# Mutating a minibinder against a Pseudonocardia Tox-REase-5 domain-containing protein

Target sequence: MSAASRRYERWVRQSFGGGPSNLEYVVRHPDGKDIWFDGVDGDTLLEAKGHYACFVDQRIEDWHAWYRWSAGSGLRALIGQARRQMEAARGLPVRWLCAESVVADLLGDEFRASPALSGRVSAEFAPMPGWDP

Starting binder, 93 residues: NIIVSMTIEDKADEYESMFEYMLEFPPDDGNMDIEKVKNEENLKVYVIKFRDEGKKTIHVFVIDKKKKKVKYYYFEGKEDELTFDLSDIKELQ

The site centres on a hydrophobic patch formed by the target's helical residues Cys54, Phe55, Trp66 and Tyr67. The binder also reaches the target's N-terminus, its His51 and Tyr52 loop, and the stretch around its Gly72.

Every structure and binding effect described here is computed rather than measured. Each variant mutates the baseline, the best binder so far, and its mutations carry forward only if predicted binding improves. Residues belong to the binder unless identified as the target's.

## Lysine in place of Asp28, leucine in place of Ile48

What happens to binding?

Prediction: Decline. In the baseline, loop residue Asp28 nestles against target Met1, Ser5 and Tyr52, while Ile48 on strand 3 touches target Trp66. Lysine might seem a better neighbour for target Glu9, but the variant has no reliable binding pose, so neither mutation can be singled out.

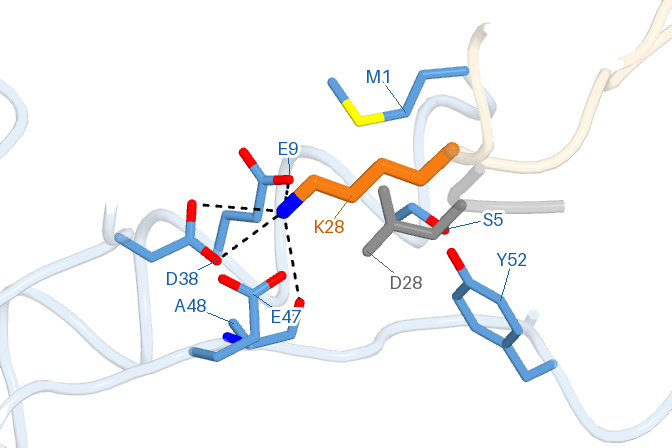
Lysine (orange) in place of Asp28 (gray), with target residues including Met1, Ser5, Glu9 and Tyr52 in blue. Here and below, any dashes link polar atoms that lie close in one sampled model; a bond that most other predictions lack is treated as absent in the text.

## Isoleucine in place of Met18, tyrosine in place of Phe19, valine in place of Tyr72

Would swapping the baseline for this variant improve binding?

Prediction: No, a setback. Met18 on helix 1 and Tyr72 on strand 5 rest against target Trp66, which Phe19 grazes. The new contacts are uncertain, but short, branched side chains may cover that tryptophan less well.

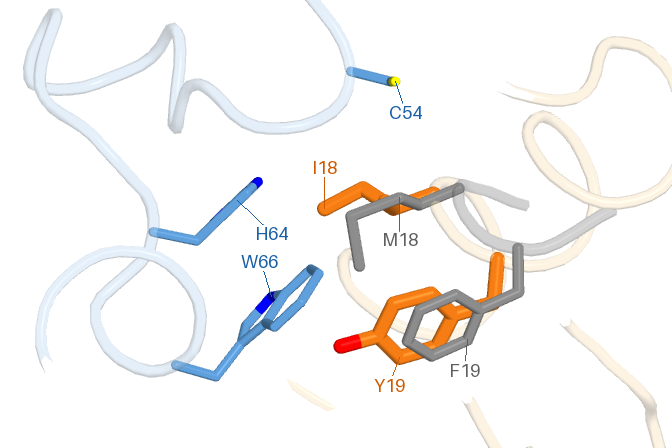
Isoleucine in place of Met18 and tyrosine in place of Phe19, with target Cys54, His64 and Trp66.

## Leucine in place of Tyr74, valine in place of Glu76

Is this variant a stronger binder than the baseline?

Prediction: No, equivalent. On strand 5, Tyr74 hydrogen-bonds to the backbone of target Gly72, and Glu76 brushes the same area. Neither replacement keeps a lasting contact, but Thr57 gains a hydrogen bond to target Ser73, which may compensate.

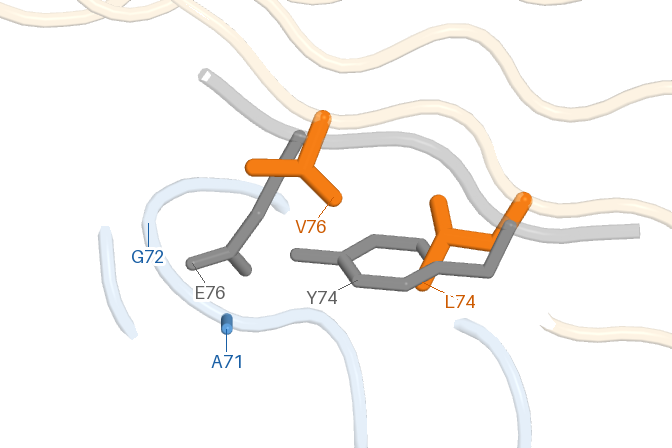
Leucine in place of Tyr74 and valine in place of Glu76, with target Ala71 and Gly72.

## Glutamate in place of Phe19, isoleucine in place of Glu53

Good idea or bad idea for binding?

Prediction: Bad idea; binding drops. Loop residue Glu53 forms salt bridges with target Arg83 and Arg84, which isoleucine cannot do, and glutamate at 19 brings charge near target Trp66. Either could hurt, and the modelled complex is too uncertain to say which.

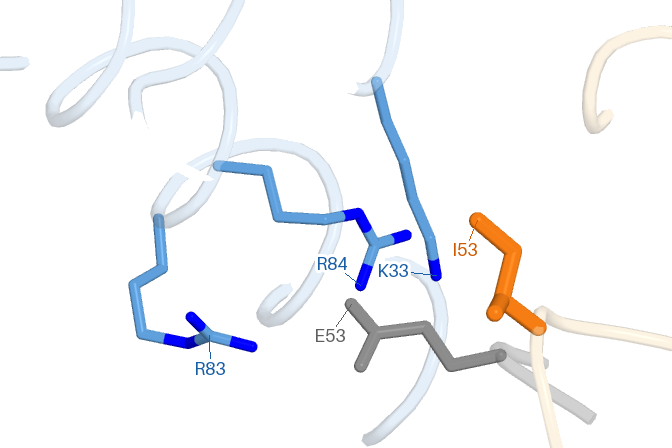
Isoleucine in place of Glu53, laid onto the baseline's pose, with target Lys33, Arg83 and Arg84.

## Proline in place of Tyr15, glycine in place of Pro27

Could these mutations boost affinity?

Prediction: No, they likely reduce it. Tyr15 only skims target His64 and Trp66, whereas Pro27 sits against target Cys54 and Phe55. No dependable pose emerges. Proline may disrupt helix 1, and glycine may loosen the loop that meets the hydrophobic patch.

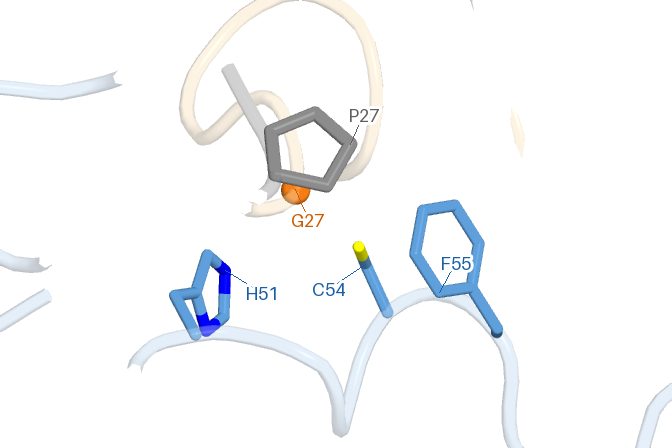
Glycine in place of Pro27, with target His51, Cys54 and Phe55.

## Glutamate in place of Pro27 and Asp29, glycine in place of Glu53

Does this variant leave binding intact?

Prediction: No, it impairs binding. These loop mutations remove the proline ring from target Cys54 and Phe55, lengthen the side chain beside target Tyr52, and delete the charge paired with target Arg83 and Arg84. The resulting arrangement is unclear, though glutamate probably suits the hydrophobic patch poorly.

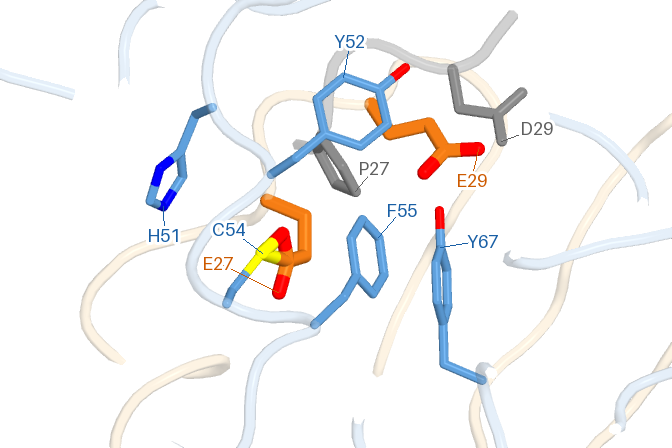
Glutamate in place of Pro27 and Asp29, with target Tyr52, Cys54 and Phe55.

## Asparagine in place of Met22, valine in place of Tyr72

Which word describes the effect on binding?

Prediction: Decline. Met22 on helix 1 spans target Cys54, Phe55 and Trp66, and Tyr72 helps cover that tryptophan. The variant cannot be placed with confidence. A polar asparagine and a small valine plausibly leave the patch less well buried.

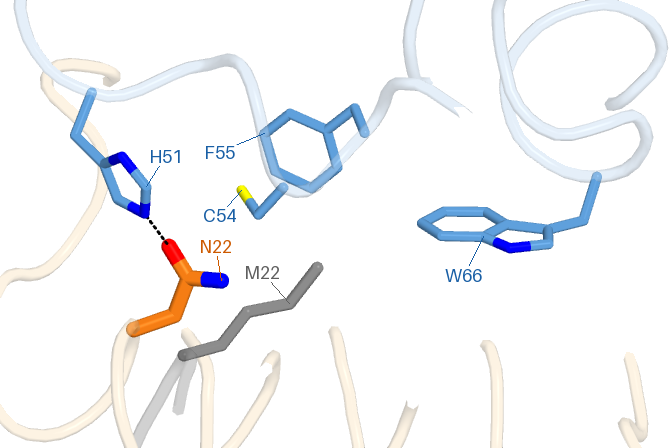
Asparagine in place of Met22, with target Cys54, Phe55 and Trp66.

## Aspartate in place of Met6, asparagine in place of Tyr74

Would adopting this variant improve binding?

Prediction: No, it is a lateral change. Position 6 on strand 1 makes no persistent target contact before or after. Asn74 trades tyrosine's hydrogen bond to target Gly72 for one to target Ser70, suggesting that the aromatic ring is dispensable.

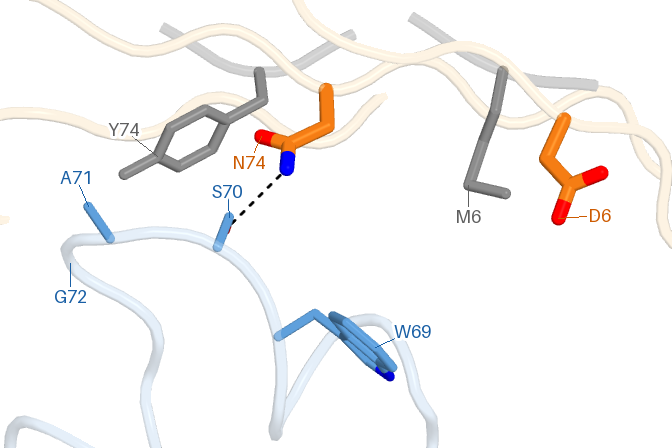
Asparagine in place of Tyr74 and aspartate in place of Met6, with target Trp69 through Gly72.

## Methionine in place of Tyr21 and Phe50

Does this variant bind more strongly than the baseline?

Prediction: No, about equally. On helix 1, Met21 gives up tyrosine's contact with target His51 and its hydrogen bond to target Pro133. On strand 3, Met50 still touches target Tyr67 and exchanges target Gly74 for Trp66, so a flexible hydrophobic chain seems able to stand in for the ring.

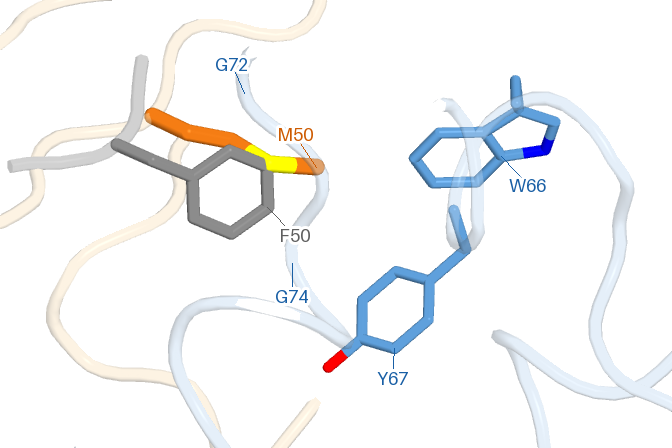
Methionine in place of Phe50, with target Trp66, Tyr67 and Gly74.

## Leucine in place of Met6, threonine in place of Asp28 and Tyr74

Is this a good or a bad idea for binding?

Prediction: A bad one; binding falls. Asp28 hydrogen-bonds with target Gly50, His51 and Tyr52, partly through its backbone, and the variant offers no trustworthy pose for comparison. Positions 6 and 74 have tolerated other mutations, so suspicion falls on position 28, where branched threonine could reshape the loop.

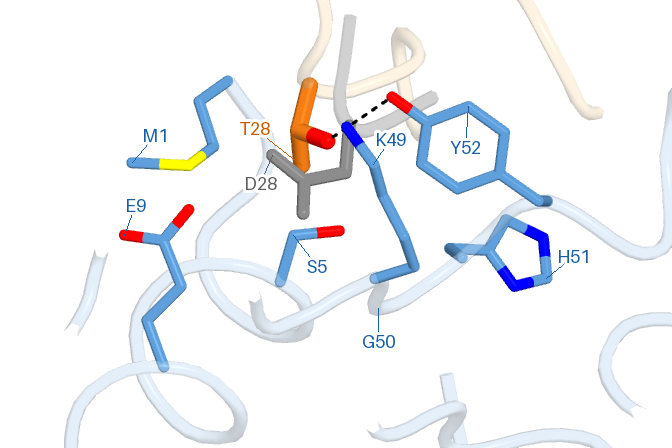
Threonine in place of Asp28, with target Met1, Ser5 and Gly50 through Tyr52.

## Glutamine in place of Lys11, methionine in place of Phe50

Could this pair raise affinity?

Prediction: No, binding likely stays level. Loop residue Lys11 holds a positive charge near target Arg59, whereas neutral glutamine hydrogen-bonds to that arginine. Met50 keeps target Tyr67 and Gly74 and adds Trp66. The contacts look favorable and do not explain the lack of gain.

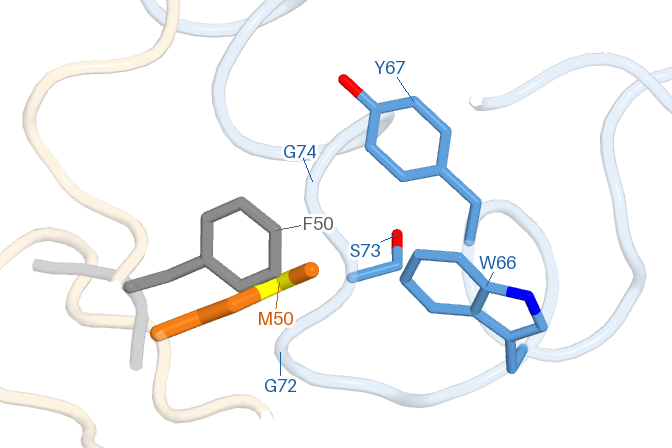
Methionine in place of Phe50, with target Trp66, Tyr67 and Gly72 through Gly74.

## Aspartate in place of Glu14, methionine in place of Phe61

Is binding preserved in this variant?

Prediction: No, it is impaired. Glu14 on helix 1 lies near target Asp57, and aspartate retains that like charge. Phe61 on strand 4 presses against target Trp66. Losing this aromatic pairing may be the cost, but the variant's pose is unresolved.

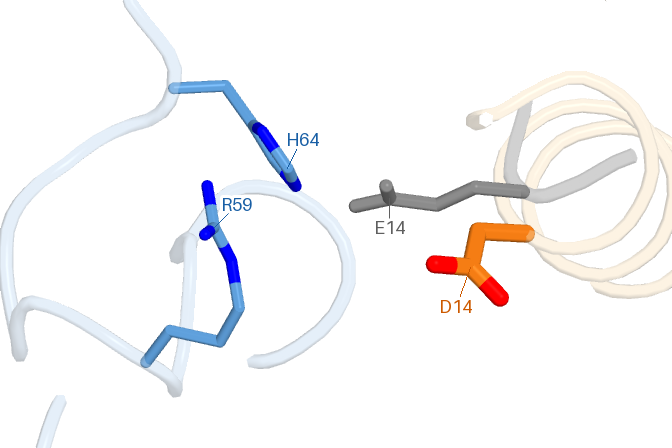
Aspartate in place of Glu14, with target Arg59 and His64.

## Serine in place of Met32 and Asp52, threonine in place of Ile48

What is the consequence for binding?

Prediction: Decline. Met32 on strand 2 meets target Phe55, Ile48 meets target Trp66, and Asp52 forms a salt bridge with target Arg76. Small polar replacements probably sacrifice both hydrophobic cover and charge pairing, although their contacts cannot be established.

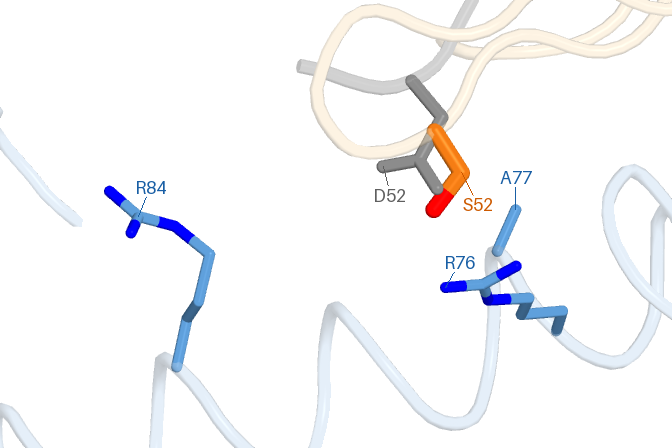
Serine in place of Asp52, with target Arg76, Ala77 and Arg84.

## Alanine in place of Thr57, leucine in place of Tyr74

Would trading the baseline for this variant improve binding?

Prediction: Yes, an improvement, and it becomes the baseline. Thr57 on strand 4 and Tyr74 on strand 5 both hydrogen-bond to the backbone of target Gly72. Their replacements cannot: Ala57 lightly touches target Ser70 and Ser73, and Leu74 leans on target Ser70. Hydrogen bonds appear from His59 to target Ser73 and from Glu76 to target Ser70, while those from Tyr21 to target Pro133 and from Asp28 to target Tyr52 disappear.

Smaller side chains may let the strands settle better against this stretch. Leu74 brings no predicted gain alongside Val76, which points to Ala57 or the combination.

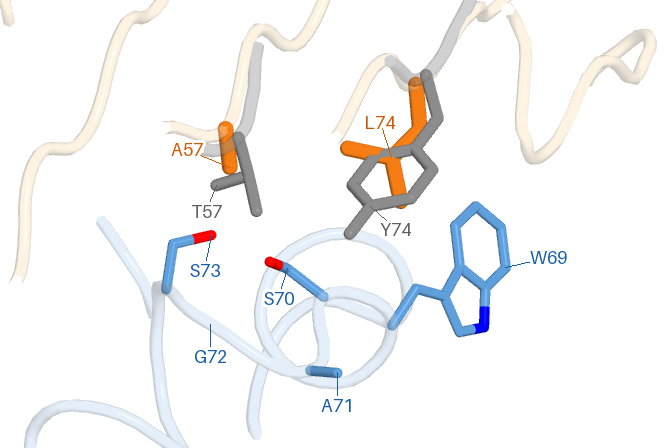
Leucine in place of Tyr74 and alanine in place of Thr57, with target Trp69 through Ser73.

## Glutamine in place of Met18 and Glu53

Is this a stronger binder than the baseline?

Prediction: No, equivalent, so neither mutation is kept. Gln18 stays against target His64 and replaces methionine's packing against target Trp66 with a hydrogen bond, perhaps because the side chains have similar reach. Gln53 loses the salt bridge to target Arg84 with no apparent net cost.

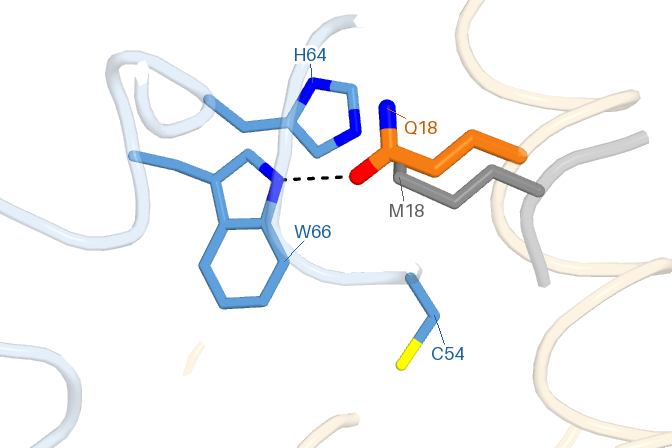
Glutamine in place of Met18, with target Cys54, His64 and Trp66.

## Lysine in place of Phe25, asparagine in place of Asp29

For binding, good idea or bad?

Prediction: Neither, really. Binding holds steady and the baseline stays. Lys25 keeps the loop's contact with target Pro133 and adds a salt bridge to target Asp132, while Asn29 loses a backbone hydrogen bond and most contact with target Tyr52. These effects may cancel.

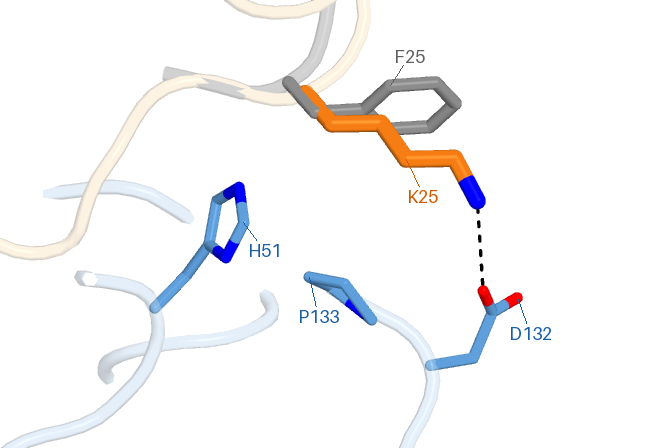
Lysine in place of Phe25, with target His51, Asp132 and Pro133.

## Arginine in place of Lys11 and Tyr21, phenylalanine in place of Asp52

Could these mutations boost affinity?

Prediction: Yes, they likely do, and all three join the baseline. Arg11 remains near the like charge of target Arg59, but now rests against it and forms a salt bridge with target Asp57. Arg21 leaves target His51 and only grazes target Asp132 and Pro133. On strand 3, where Asp52 touches only target Ala77, Phe52 covers target Gly72, Ala77 and Gly80.

Such small helical residues plausibly leave room for a broad ring. That packing and the salt bridge could both contribute, but neither is tested alone.

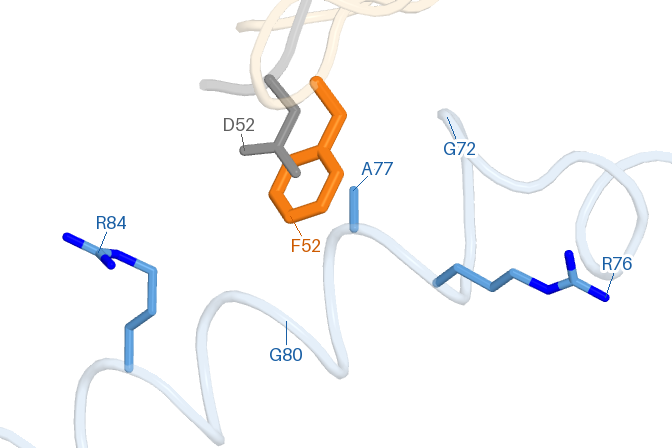
Phenylalanine in place of Asp52, with target Gly72, Arg76, Ala77 and Gly80.

## Leucine in place of Glu14, glutamate in place of Asp28

Do these mutations leave binding intact?

Prediction: No, they impair it and are dropped. Leu14 removes a like charge near target Asp57 but finds no stable contact. Glu28 reaches target Lys49, lies near target Glu47 as well as Glu9, and loses the backbone hydrogen bond with target His51. With lysine and threonine at 28 also appearing in setbacks, aspartate's compact shape may matter, though each comes with other mutations.

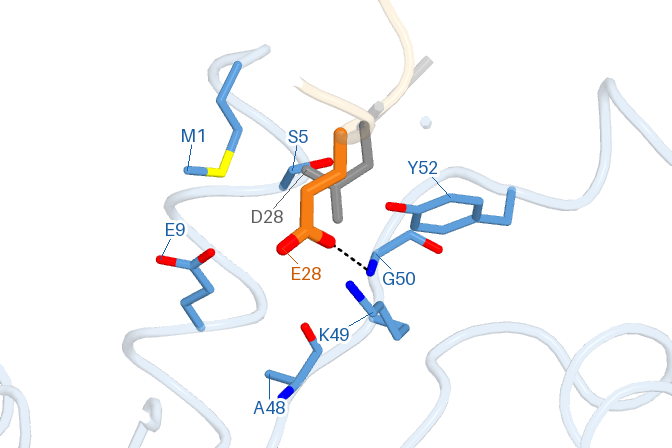
Glutamate in place of Asp28, with target Met1, Ser5, Glu9, Lys49 and Tyr52.

## Asparagine in place of Phe25, valine in place of Glu76

In brief, what happens to binding?

Prediction: Improvement, and a large one, making this the baseline. Asn25 keeps phenylalanine's contact with target Pro133, adds target Ala4, and hydrogen-bonds through its backbone to target His51. Pro26 gains packing against target Ser2, and Pro27 against target Tyr52. Asp28 exchanges its hydrogen bonds with target Gly50 and His51 for one with target Tyr52. Val76 gives up glutamate's hydrogen bonds to target Ser70 and Ala71.

Asparagine readily adopts turn conformations and may help reseat the loop in a way that phenylalanine and lysine do not. Val76 could still share the credit.

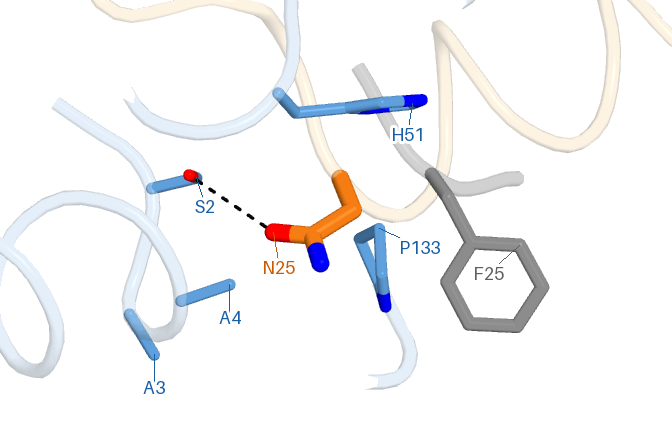
Asparagine in place of Phe25, with target Ser2, Ala4, His51 and Pro133.

## The resulting design

Best design overall: NIIVSMTIEDRADEYESMFERMLENPPDDGNMDIEKVKNEENLKVYVIKFRFEGKKAIHVFVIDKKKKKVKYYLFVGKEDELTFDLSDIKELQ

It carries Arg11, Arg21, Asn25, Phe52, Ala57, Leu74 and Val76. Its predicted binding is far better than the starting binder's, and its interface is modelled with confidence.

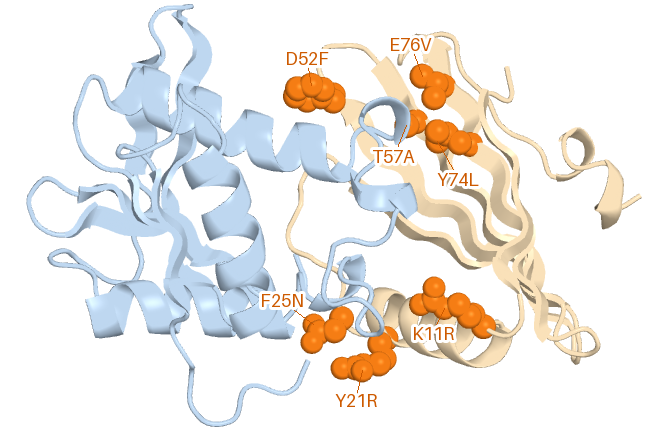
The final complex, with the target pale blue, the binder pale orange and the mutated side chains as orange spheres.

## What does this target want from a binder?

The predictions favor hydrophobic cover for target Cys54, Phe55, Trp66 and Tyr67, supplied by Met18, Met22, Pro27, Met32, Ile48, Phe50, Phe61 and Tyr72. Glutamine at 18 and methionine at 50 appear tolerated.

Around that core, they favor a loop of Asn25, Pro26, Pro27 and Asp28 beside the target's N-terminus, arginine at 11 reaching target Asp57, and an aromatic ring at 52 over target Ala77 and Gly80. Near target Gly72, they favor small Ala57 and aliphatic Leu74, with His59 providing a hydrogen bond. Positions 21 and 76 seem able to give up their contacts.

They argue against shrinking the core side chains, especially to small polar ones, putting proline in helix 1, or replacing Pro27 or Asp28. Because every variant combines mutations, these preferences for individual positions remain inferences.